Q: The target is a bacterial Sigma 54 modulation protein / S30EA ribosomal protein, possibly one domain of it.
Target sequence: MQIQVNTDDNISGRETLVARVQEDVEQGLARFAQQVTRIEVHLSDENAAKPGDSDKRCLMEARPSGQKPVAVTHMAATLPEAWAGAIKKLRALLDTQLGKLNEKKGAESIRDNDLR
Starting antibody Fv, heavy chain (HC) and light chain (LC), each numbered sequentially: VH: EVQLVESGGGLVQPGGSLRLSCAASEFTLSDYGMSWVRQAPGKGLEWVSVILVSGRTYYADSVKGRFTISRDNSKNTLYLQMNSLRAEDTGVYYCARLDFRYLAYWGQGTLVTVSS VL: DIQMTQSPSSLSASVGDRVTITCQASQDIIMFLNWYQQKPGKAPKLLIFDADRLQTGVPSRFSASGSGTDFTFTISSLQPEDIATYYCHQSVSYPETFGQGTRLEIK

Structure prediction before any mutation:
């Protein structure tokens, strides 16, 4: 599972920040590592009119093998909160999408022992 | 509620070995990073080791090569195998569950005494 | 390795006083600093994560600020139950490290 982190011009592309995001995503989505080939993370500071508002944004896209990409967005007061929320949303979405696939596969298995 | 219960502490001679256990309840241990942190009598906290969701491990320099962190997911239990014990390893050993990278939940600790 | 230096090592204050503890990192850790409280004979308890975020259930008299290398932890009005040792902790790189602790006593 490859994890790419992109920041907009308003955010310093610090090596430490990127490494922290990559590790948090890897740990938070570890159970999908066999099914997801790529995670893209986009961090932005939306510069809301009121400082301290939920103006940090994380867009996170997952690319499951043989499936359509799925993406989530989370807004928060800090960048770590933004990507933590995005991870939680993406995990729930992947559980649902891949759980539906597993349910279909499991149902076929139950009905027919000659599945090859 | 999340519970972590350490056990396996005791008195051991220098050069000896000991295995600590941390039984987890109310959560699936393999879904979280887990750490060991120790505290010598009257001293501060010292980070010892972590095992991440991916299975990747890290160690403090003072224990590297002597201690091994591991988990048994079927028993929902974290372990710390301690070999070649030294007097400086004496202390209370805590296990802790990570919420991402911070130590949000702690056990009660188990005392390890390394003495002739 | 990142060294964490707390000041002071110990302090005494009266109930109602404002208490300030500082923590300095040997390298830039952005906002990845956490604060823990340890009461005598007890396990540590997380109070503040990511420099200034209060953990759920932590009283509002506790606060913190800082970024980069210099961080501050504050108790706005000291209460008797705040007798403890306080630790800062960097969670940005391995090995993770704690400050040496600040022992807080009531006069």
């Amino acid at each position: 599972m490859q994890i790419q982190v992109n920041t907009d011009d308003n955010i310093s592309g610090r090596e430490t920040l990127v490494a922290r995001v990559q590790e948090d995503v890897e740990q938070g989505l570890a159970r999908f590592a066999q099914q997801v080939t790529r995670i893209e993370v986009h961090l932005s500071d939306e510069n809301a009119a009121k400082p301290g508002d939920s103006d940090k944004r994380c867009l996170m896209e997952a690319r499951p093998s043989g499936q359509k990409p799925v993406a989530v967005t989370h807004m928060a007061a800090t960048l770590p909160e933004a990507w933590a929320g995005a991870i939680k949303k993406l995990r729930a979405l992947l559980d649902t999408q891949l759980g539906k696939l597993n349910e279909k596969k499991g149902a076929e298995s139950i009905r027919d022992n000659d599945l090859r | 509620e999340v519970q972590l219960v350490e056990s396996g502490g005791g008195l051991v001679q220098p050069g000896g070995s000991l295995r600590l256990s941390c039984a987890a309840s109310e959560f699936t241990l393999s879904d979280y990073g887990m750490s060991w942190v120790r505290q010598a009598p009257g001293k501060g906290l010292e980070w010892v080791s972590v095992i991440l969701v991916s299975g990747r491990t890290y160690y403090a320099d003072s224990v590297k090569g002597r201690f091994t962190i591991s988990r048994d997911n079927s028993k929902n239990t974290l372990y710390l195998q301690m070999n070649s014990l030294r007097a400086e390893d004496t202390g209370v050993y805590y296990c802790a569950r990570l919420d991402f990278r911070y130590l949000a939940y702690w056990g009660q600790g188990t005392l390890v005494t390394v003495s002739s | 390795d990142i060294q964490m230096t707390q000041s002071p090592s110990s302090l005494s204050a009266s109930v109602g006083d404002r208490v300030t503890i500082t923590c300095q990192a040997s390298q830039d850790i952005i906002m990845f600093l956490n604060w823990y409280q340890q009461k005598p004979g007890k396990a540590p308890k997380l109070l503040i994560f990511d420099a200034d975020r209060l953990q759920t259930g932590v009283p509002s008299r506790f606060s913190a600020s800082g970024s980069g290398t210099d961080f501050t932890f504050t108790i706005s009005s000291l209460q008797p139950e705040d007798i403890a040792t306080y630790y800062c902790h960097q969670s940005v790189s391995y090995p993770e490290t704690f400050g040496q602790g600040t022992r807080l006593e009531i006069k």
Both the structures and the verdicts on stronger, weaker or unchanged binding are computed, not measured. First, HC L52W/LC R53T. L52, in CDR-H2, packs against the target's E23 and Q27; R53, in CDR-L2, lies on the target's E81 and forms a salt bridge with it. What would you expect this pair to do to the strength of binding, if anything?

A: Probably weaken it, by a wide margin. Neither new side chain is placed with confidence. Threonine has no charge to offer E81, and tryptophan is much bulkier than leucine; either could be to blame, and the pair can't say which. The running best is still the starting design.

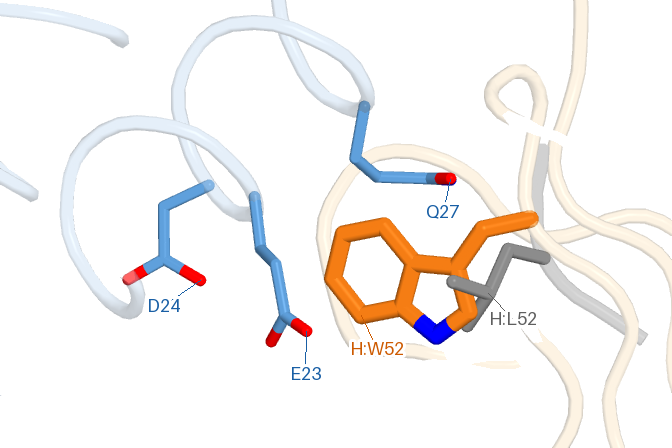
HC L52W, with the old side chain in gray, the new one in orange and the target's E23, D24 and Q27 in blue. The close-ups each come from a single predicted structure, whose polar contacts are dashed; the discussion ignores those that don't recur across predictions.

Q: Claim: the LC D28L candidate is a better binder than the running best. D28 is in CDR-L1, where its negative charge pairs with the target's R14. Agree or disagree?

A: Disagree; it is predicted to bind far worse. The model gives L28 no reliable position. Leucine carries no charge, so the salt bridge to R14 cannot form, which probably accounts for at least part of the loss. D28 stays.

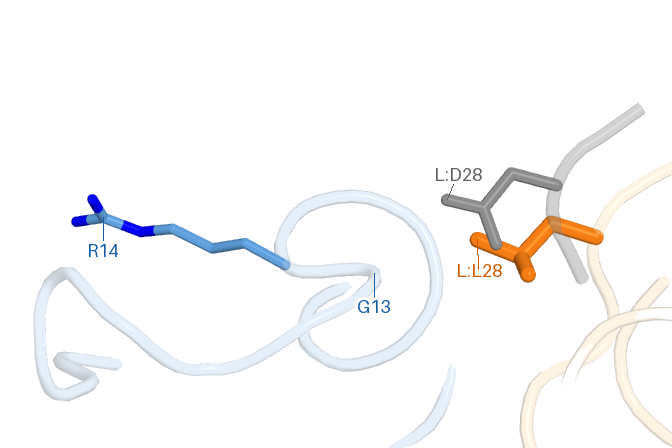
LC D28L beside the target's G13 and R14.

Q: True or false: the LC I30L candidate would outperform the running best in binding the target. I30, also in CDR-L1, packs against the target's R14, T16 and L17.

A: True, by prediction it would outperform it. Yet the modelled contacts look thinner: L30 rests on T16 alone, while LC D50 loses a salt bridge with the target's R20 and LC V92 loses its packing on T16. The contacts therefore don't explain the gain. Leucine is the same size as isoleucine and just as greasy, only branched differently. I30L is carried forward.

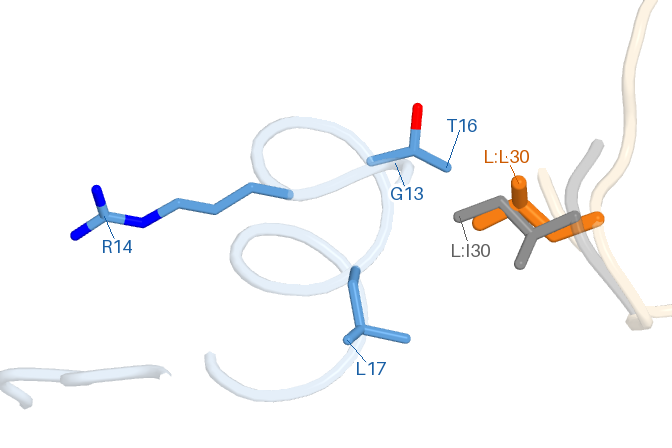
LC I30L beside the target's G13, R14, T16 and L17.

Q: On that new running best, take LC R53E/S91G. R53 still packs on the target's E81 and pairs with its charge; S91, in CDR-L3, only grazes the target's R20. What would you expect of the binding strength?

A: Probably a large drop. Neither replacement has a dependable modelled position. R53E puts a negative charge where a positive one faced E81, so repulsion is a likely contributor, but S91G came along with it and its share is unknown. The running best is unchanged.

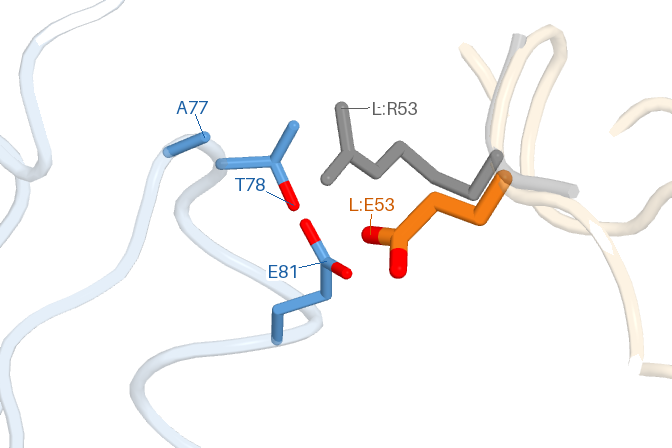
LC R53E, laid onto the earlier design's pose, beside the target's A77, T78 and E81.

Q: Claim: the HC L52S candidate binds better than the running best. L52 is the CDR-H2 leucine that packs on the target's E23 and Q27. Agree or disagree?

A: Disagree; the prediction is that it binds far worse. S52 keeps no lasting contact with the target, and the whole pose moves. LC F32 and LC V92 pick up packing on the target's L17 and T16, but HC V53 and HC S54 lose their hydrogen bonds to Q27. Serine is probably too small and too polar to replace leucine's greasy contact. L52 remains.

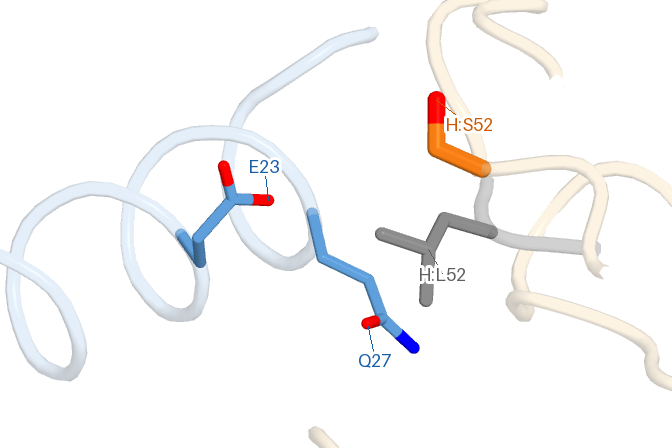
HC L52S beside the target's E23 and Q27.

Q: True or false: the HC R101S candidate would outperform the running best. R101 is in CDR-H3. It packs on the target's R20 and E23 and forms a salt bridge with E23, although R20 is a like charge close by.

A: False; it is predicted to underperform badly. S101 has no steady contact with the target. A short, uncharged side chain cannot replace the pairing with E23, and that seems to matter more than any relief from crowding R20. R101 stays in the running best.

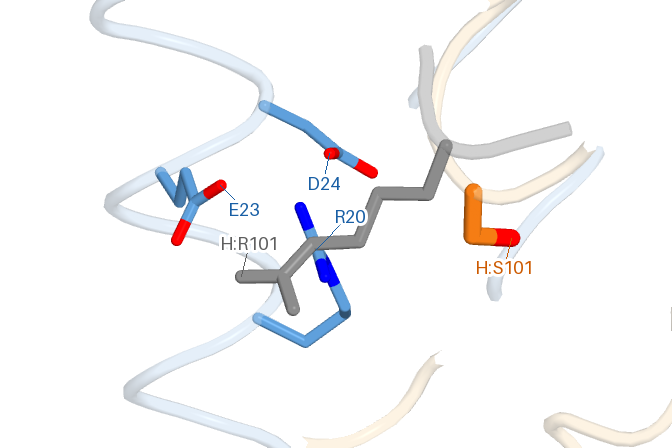
HC R101S beside the target's R20, E23 and D24.

Q: Next is HC R56H. R56 sits in CDR-H2 and forms a salt bridge with the target's E26. What would this do to binding, if anything?

A: Probably weaken it, though the predicted loss is less severe than the large ones above. H56 makes no stable contact. Nearby, HC L52 loses its packing on the target's Q27, and the backbones of HC V53 and HC S54 lose their hydrogen bonds to it. Histidine is mostly neutral at ordinary pH, so it is likely a poor partner for E26. R56 is kept.

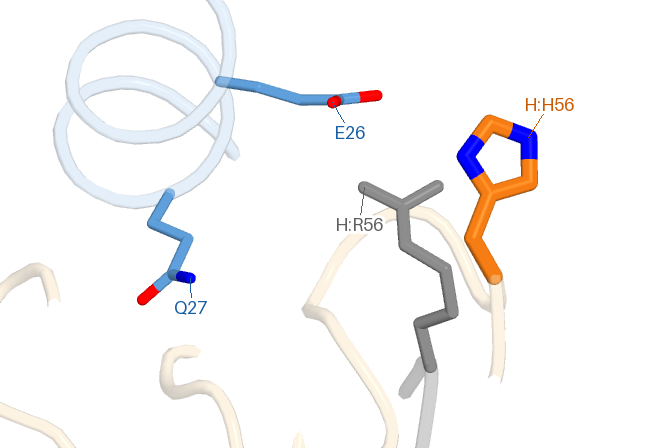
HC R56H beside the target's E26 and Q27.

Q: Claim: LC R53Q, on its own this time, improves on the running best. R53 packs on the target's E81 and forms a salt bridge with it. Agree or disagree?

A: Disagree; it is expected to bind worse. Q53 still packs on E81, but the salt bridge is gone, and across the interface HC S54 loses its hydrogen bonds to the target's Q27. Glutamine is long and polar but uncharged, so the missing charge is the likeliest cause. The running best keeps R53.

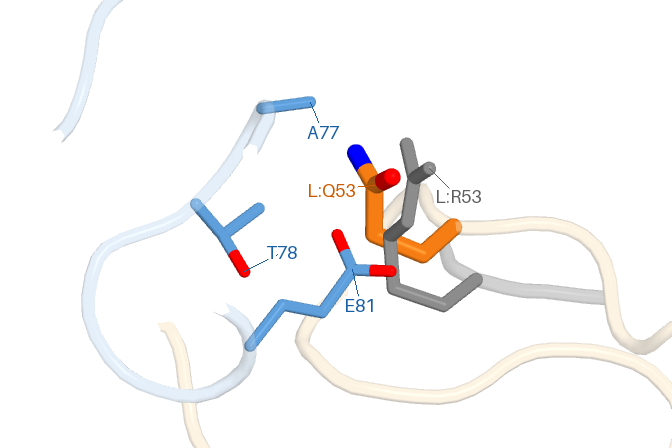
LC R53Q beside the target's A77, T78 and E81.

Q: True or false: HC L52W/LC V92I would outperform the running best. L52 packs on the target's E23 and Q27; V92, in CDR-L3, just brushes the target's T16.

A: False; the prediction is that it would underperform. The new side chains do make contact: W52 packs on E23 and Q27, and I92 packs on T16 while its backbone hydrogen-bonds to R20. HC R101 also gains a salt bridge with the target's D24. But the pose shifts, and HC V53 and HC S54 lose their hydrogen bonds to Q27. Tryptophan's bulk may be what disturbs them, though the pair leaves that unproven. Neither replacement is kept.

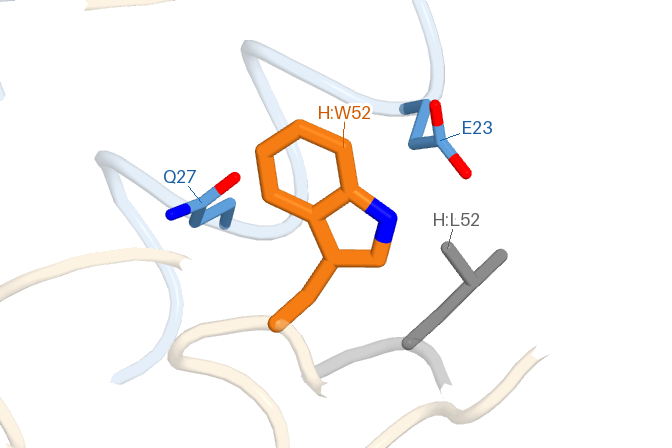
HC L52W beside the target's E23 and Q27.

Q: Consider LC M31L. M31, in CDR-L1, packs on the target's P80. What change in binding strength would you expect?

A: Probably a large loss. That is surprising from the contacts alone, since L31 packs on P80 and reaches T78 as well. Both side chains are greasy and similar in size; methionine is the more flexible, but nothing modelled shows that this is the reason. M31 stays.

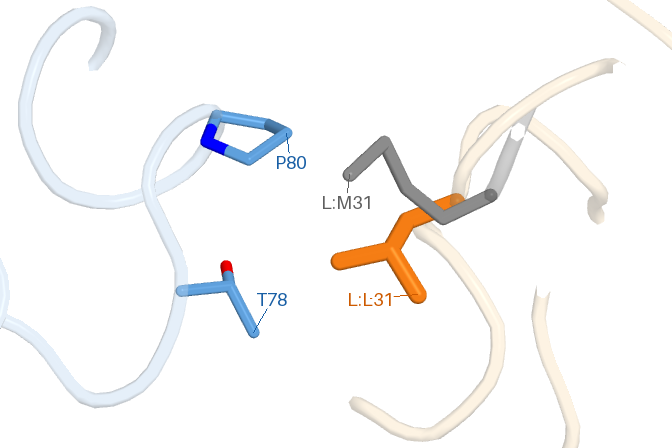
LC M31L beside the target's T78 and P80.

Q: Claim: the LC F32K candidate is a better binder than the running best. F32 is in CDR-L1 and packs on the target's R20, P80 and W83. Agree or disagree?

A: Disagree; it is predicted to be far worse. K32 cannot be placed with confidence. Lysine gives up the aromatic ring that met P80 and W83 and brings a positive charge towards R20, which is also positive, so a poor fit is to be expected. F32 is retained.

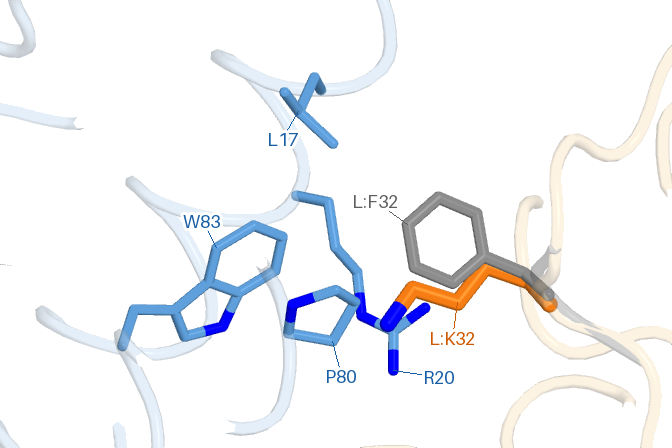
LC F32K, laid onto the earlier design's pose, beside the target's L17, R20, P80 and W83.

Q: True or false: HC R56S would outperform the running best. This is the CDR-H2 arginine paired with the target's E26.

A: False; it would underperform by a wide margin, according to the prediction. S56 has no trustworthy position. Serine is short and uncharged, so it cannot renew the salt bridge with E26. The running best holds.

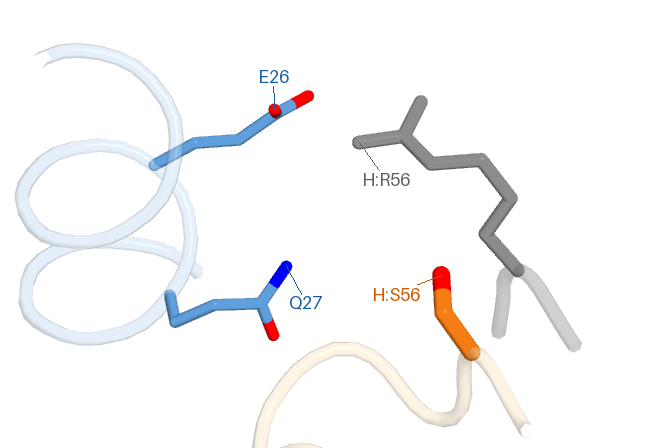
HC R56S beside the target's E26 and Q27.

Q: Now LC R53H/Y94L. R53 packs on and pairs with the target's E81; Y94, in CDR-L3, hydrogen-bonds to the target's E23. How would binding strength respond?

A: It would probably fall sharply. Neither new side chain is confidently placed. Leucine cannot make a side-chain hydrogen bond to E23, and histidine is a weaker match for E81 than arginine; the two effects can't be separated here. Both original residues stay.

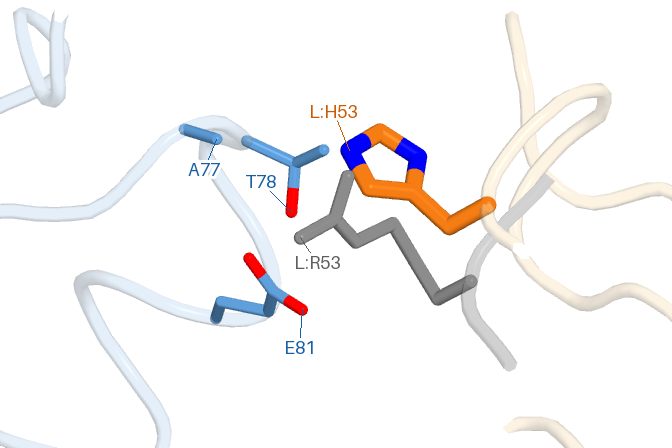
LC R53H beside the target's A77, T78 and E81.

Q: Claim: HC V53H beats the running best. V53, in CDR-H2, packs on the target's Q27 and A30, and its backbone hydrogen-bonds to Q27. Agree or disagree?

A: Disagree; much weaker binding is predicted. H53 has no clear modelled position. Histidine is larger and more polar than valine, so it probably suits the packing beside A30 poorly. V53 remains.

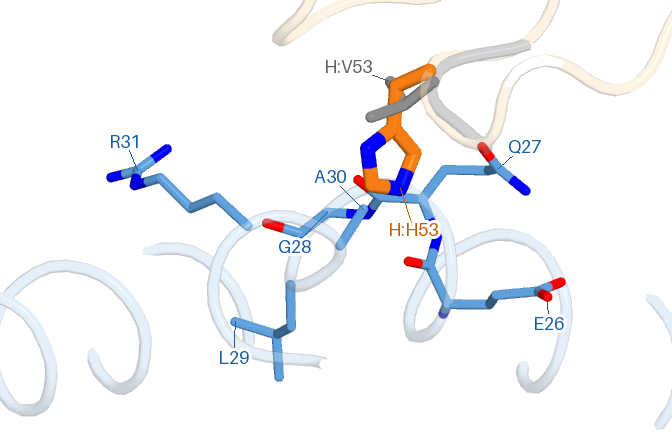
HC V53H, laid onto the earlier design's pose, beside the target's E26, Q27, G28, L29, A30 and R31.

Q: True or false: HC G33N would outperform the running best. G33 is in CDR-H1 and has no steady contact with the target.

A: True, it is predicted to outperform it. N33 itself only grazes the target's Q27, while LC L30 gains packing on the target's G13. Asparagine adds a polar side chain near a polar residue, but so slight a contact doesn't really explain the gain. G33N joins I30L in the running best.

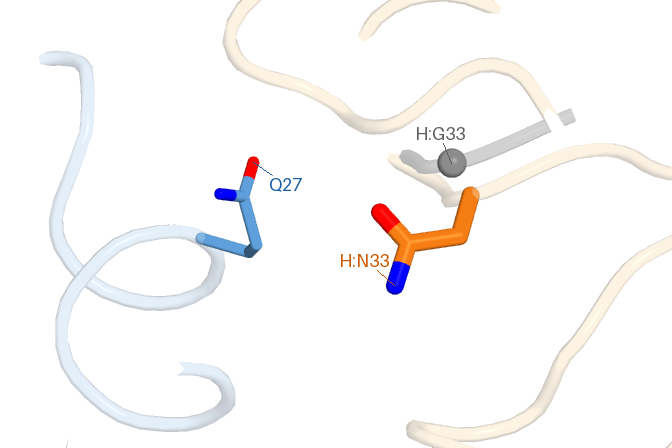
HC G33N beside the target's Q27.

Q: With both in place, try LC L30S. L30 now packs on the target's G13, T16 and L17. What would you expect?

A: Probably much weaker binding. S30 holds no steady contact, the pose shifts, and LC D50 loses its packing on the target's P80. Serine is small and polar, so it likely cannot fill leucine's greasy role against L17. L30 stays.

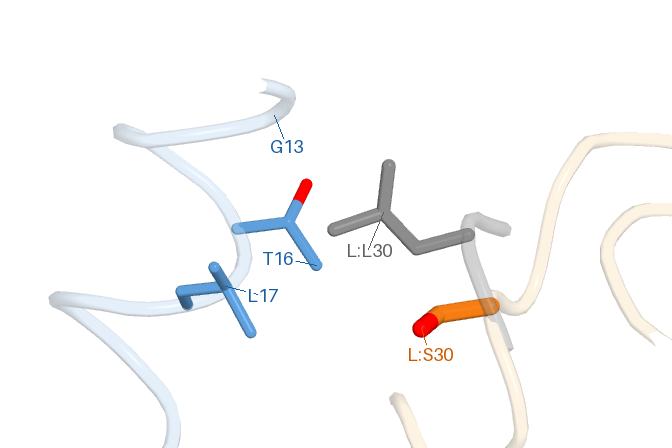
LC L30S beside the target's G13, T16 and L17.

Q: Claim: HC V53I/LC S91I is a better binder than the running best. V53 packs on the target's Q27 and hydrogen-bonds to it through its backbone; the backbone of S91 hydrogen-bonds to the target's R20. Agree or disagree?

A: Agree; it is predicted to bind better. I53 keeps both of V53's contacts, while I91 merely touches R20. LC D50 gains packing and a hydrogen bond on the target's T78, despite sitting near the like charge of E81. Isoleucine is slightly larger than valine and equally greasy, which fits its easy acceptance at 53, but the gain belongs to the pair. Both are carried forward.

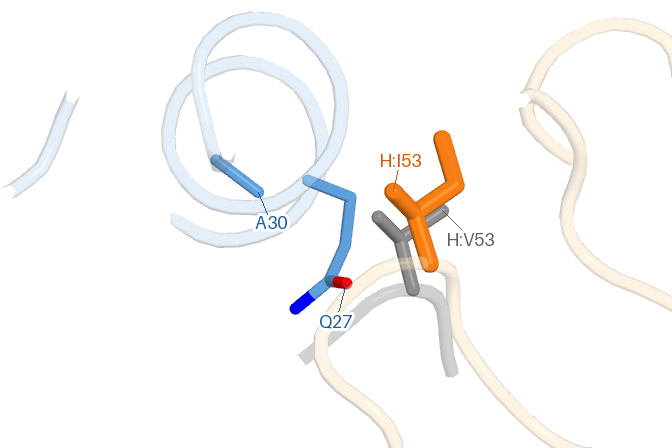
HC V53I beside the target's Q27 and A30.

Q: Which design is best overall, and what does this target want from a binder?

A: The last candidate is the best, and it is predicted to bind far better than the start. It carries HC G33N/V53I and LC I30L/S91I.
Final design: VH: EVQLVESGGGLVQPGGSLRLSCAASEFTLSDYNMSWVRQAPGKGLEWVSVILISGRTYYADSVKGRFTISRDNSKNTLYLQMNSLRAEDTGVYYCARLDFRYLAYWGQGTLVTVSS VL: DIQMTQSPSSLSASVGDRVTITCQASQDILMFLNWYQQKPGKAPKLLIFDADRLQTGVPSRFSASGSGTDFTFTISSLQPEDIATYYCHQIVSYPETFGQGTRLEIK

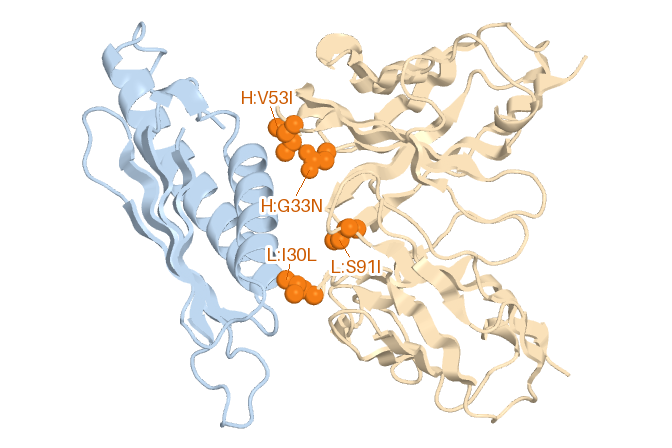
The whole final complex, with the target in pale blue, the binder in pale orange and the side chains that differ from the start as orange spheres.

Q: And the lessons, position by position?

A: The predictions favor positive charge facing the target's acidic residues. HC R101 pairs with E23 and D24, and serine there costs a lot. LC R53 pairs with E81: glutamine alone is worse, and threonine, glutamate and histidine all fail in company with other replacements. HC R56 tolerates neither histidine nor serine. LC D28 is the reverse case, an acid facing R14, and leucine fails there. The final model, however, doesn't show the R56 or D28 salt bridges as steady contacts, so their role is less certain.

Greasy side chains carry the rest. LC 30 does best with leucine, then isoleucine, with serine far behind. LC F32 packs among L17, P80 and W83, where lysine fails. LC M31 should stay, though why leucine fails is unclear. HC 52 favors leucine: serine fails alone, and tryptophan only in pairs. HC 53 suits valine or isoleucine, not histidine, and its backbone bonds to Q27, as does that of HC S54.

Avoid uncharged or acidic replacements at the arginines, and small polar ones at the greasy positions. Treat the gains from G33N and the V53I/S91I pair as predictions whose cause is still open.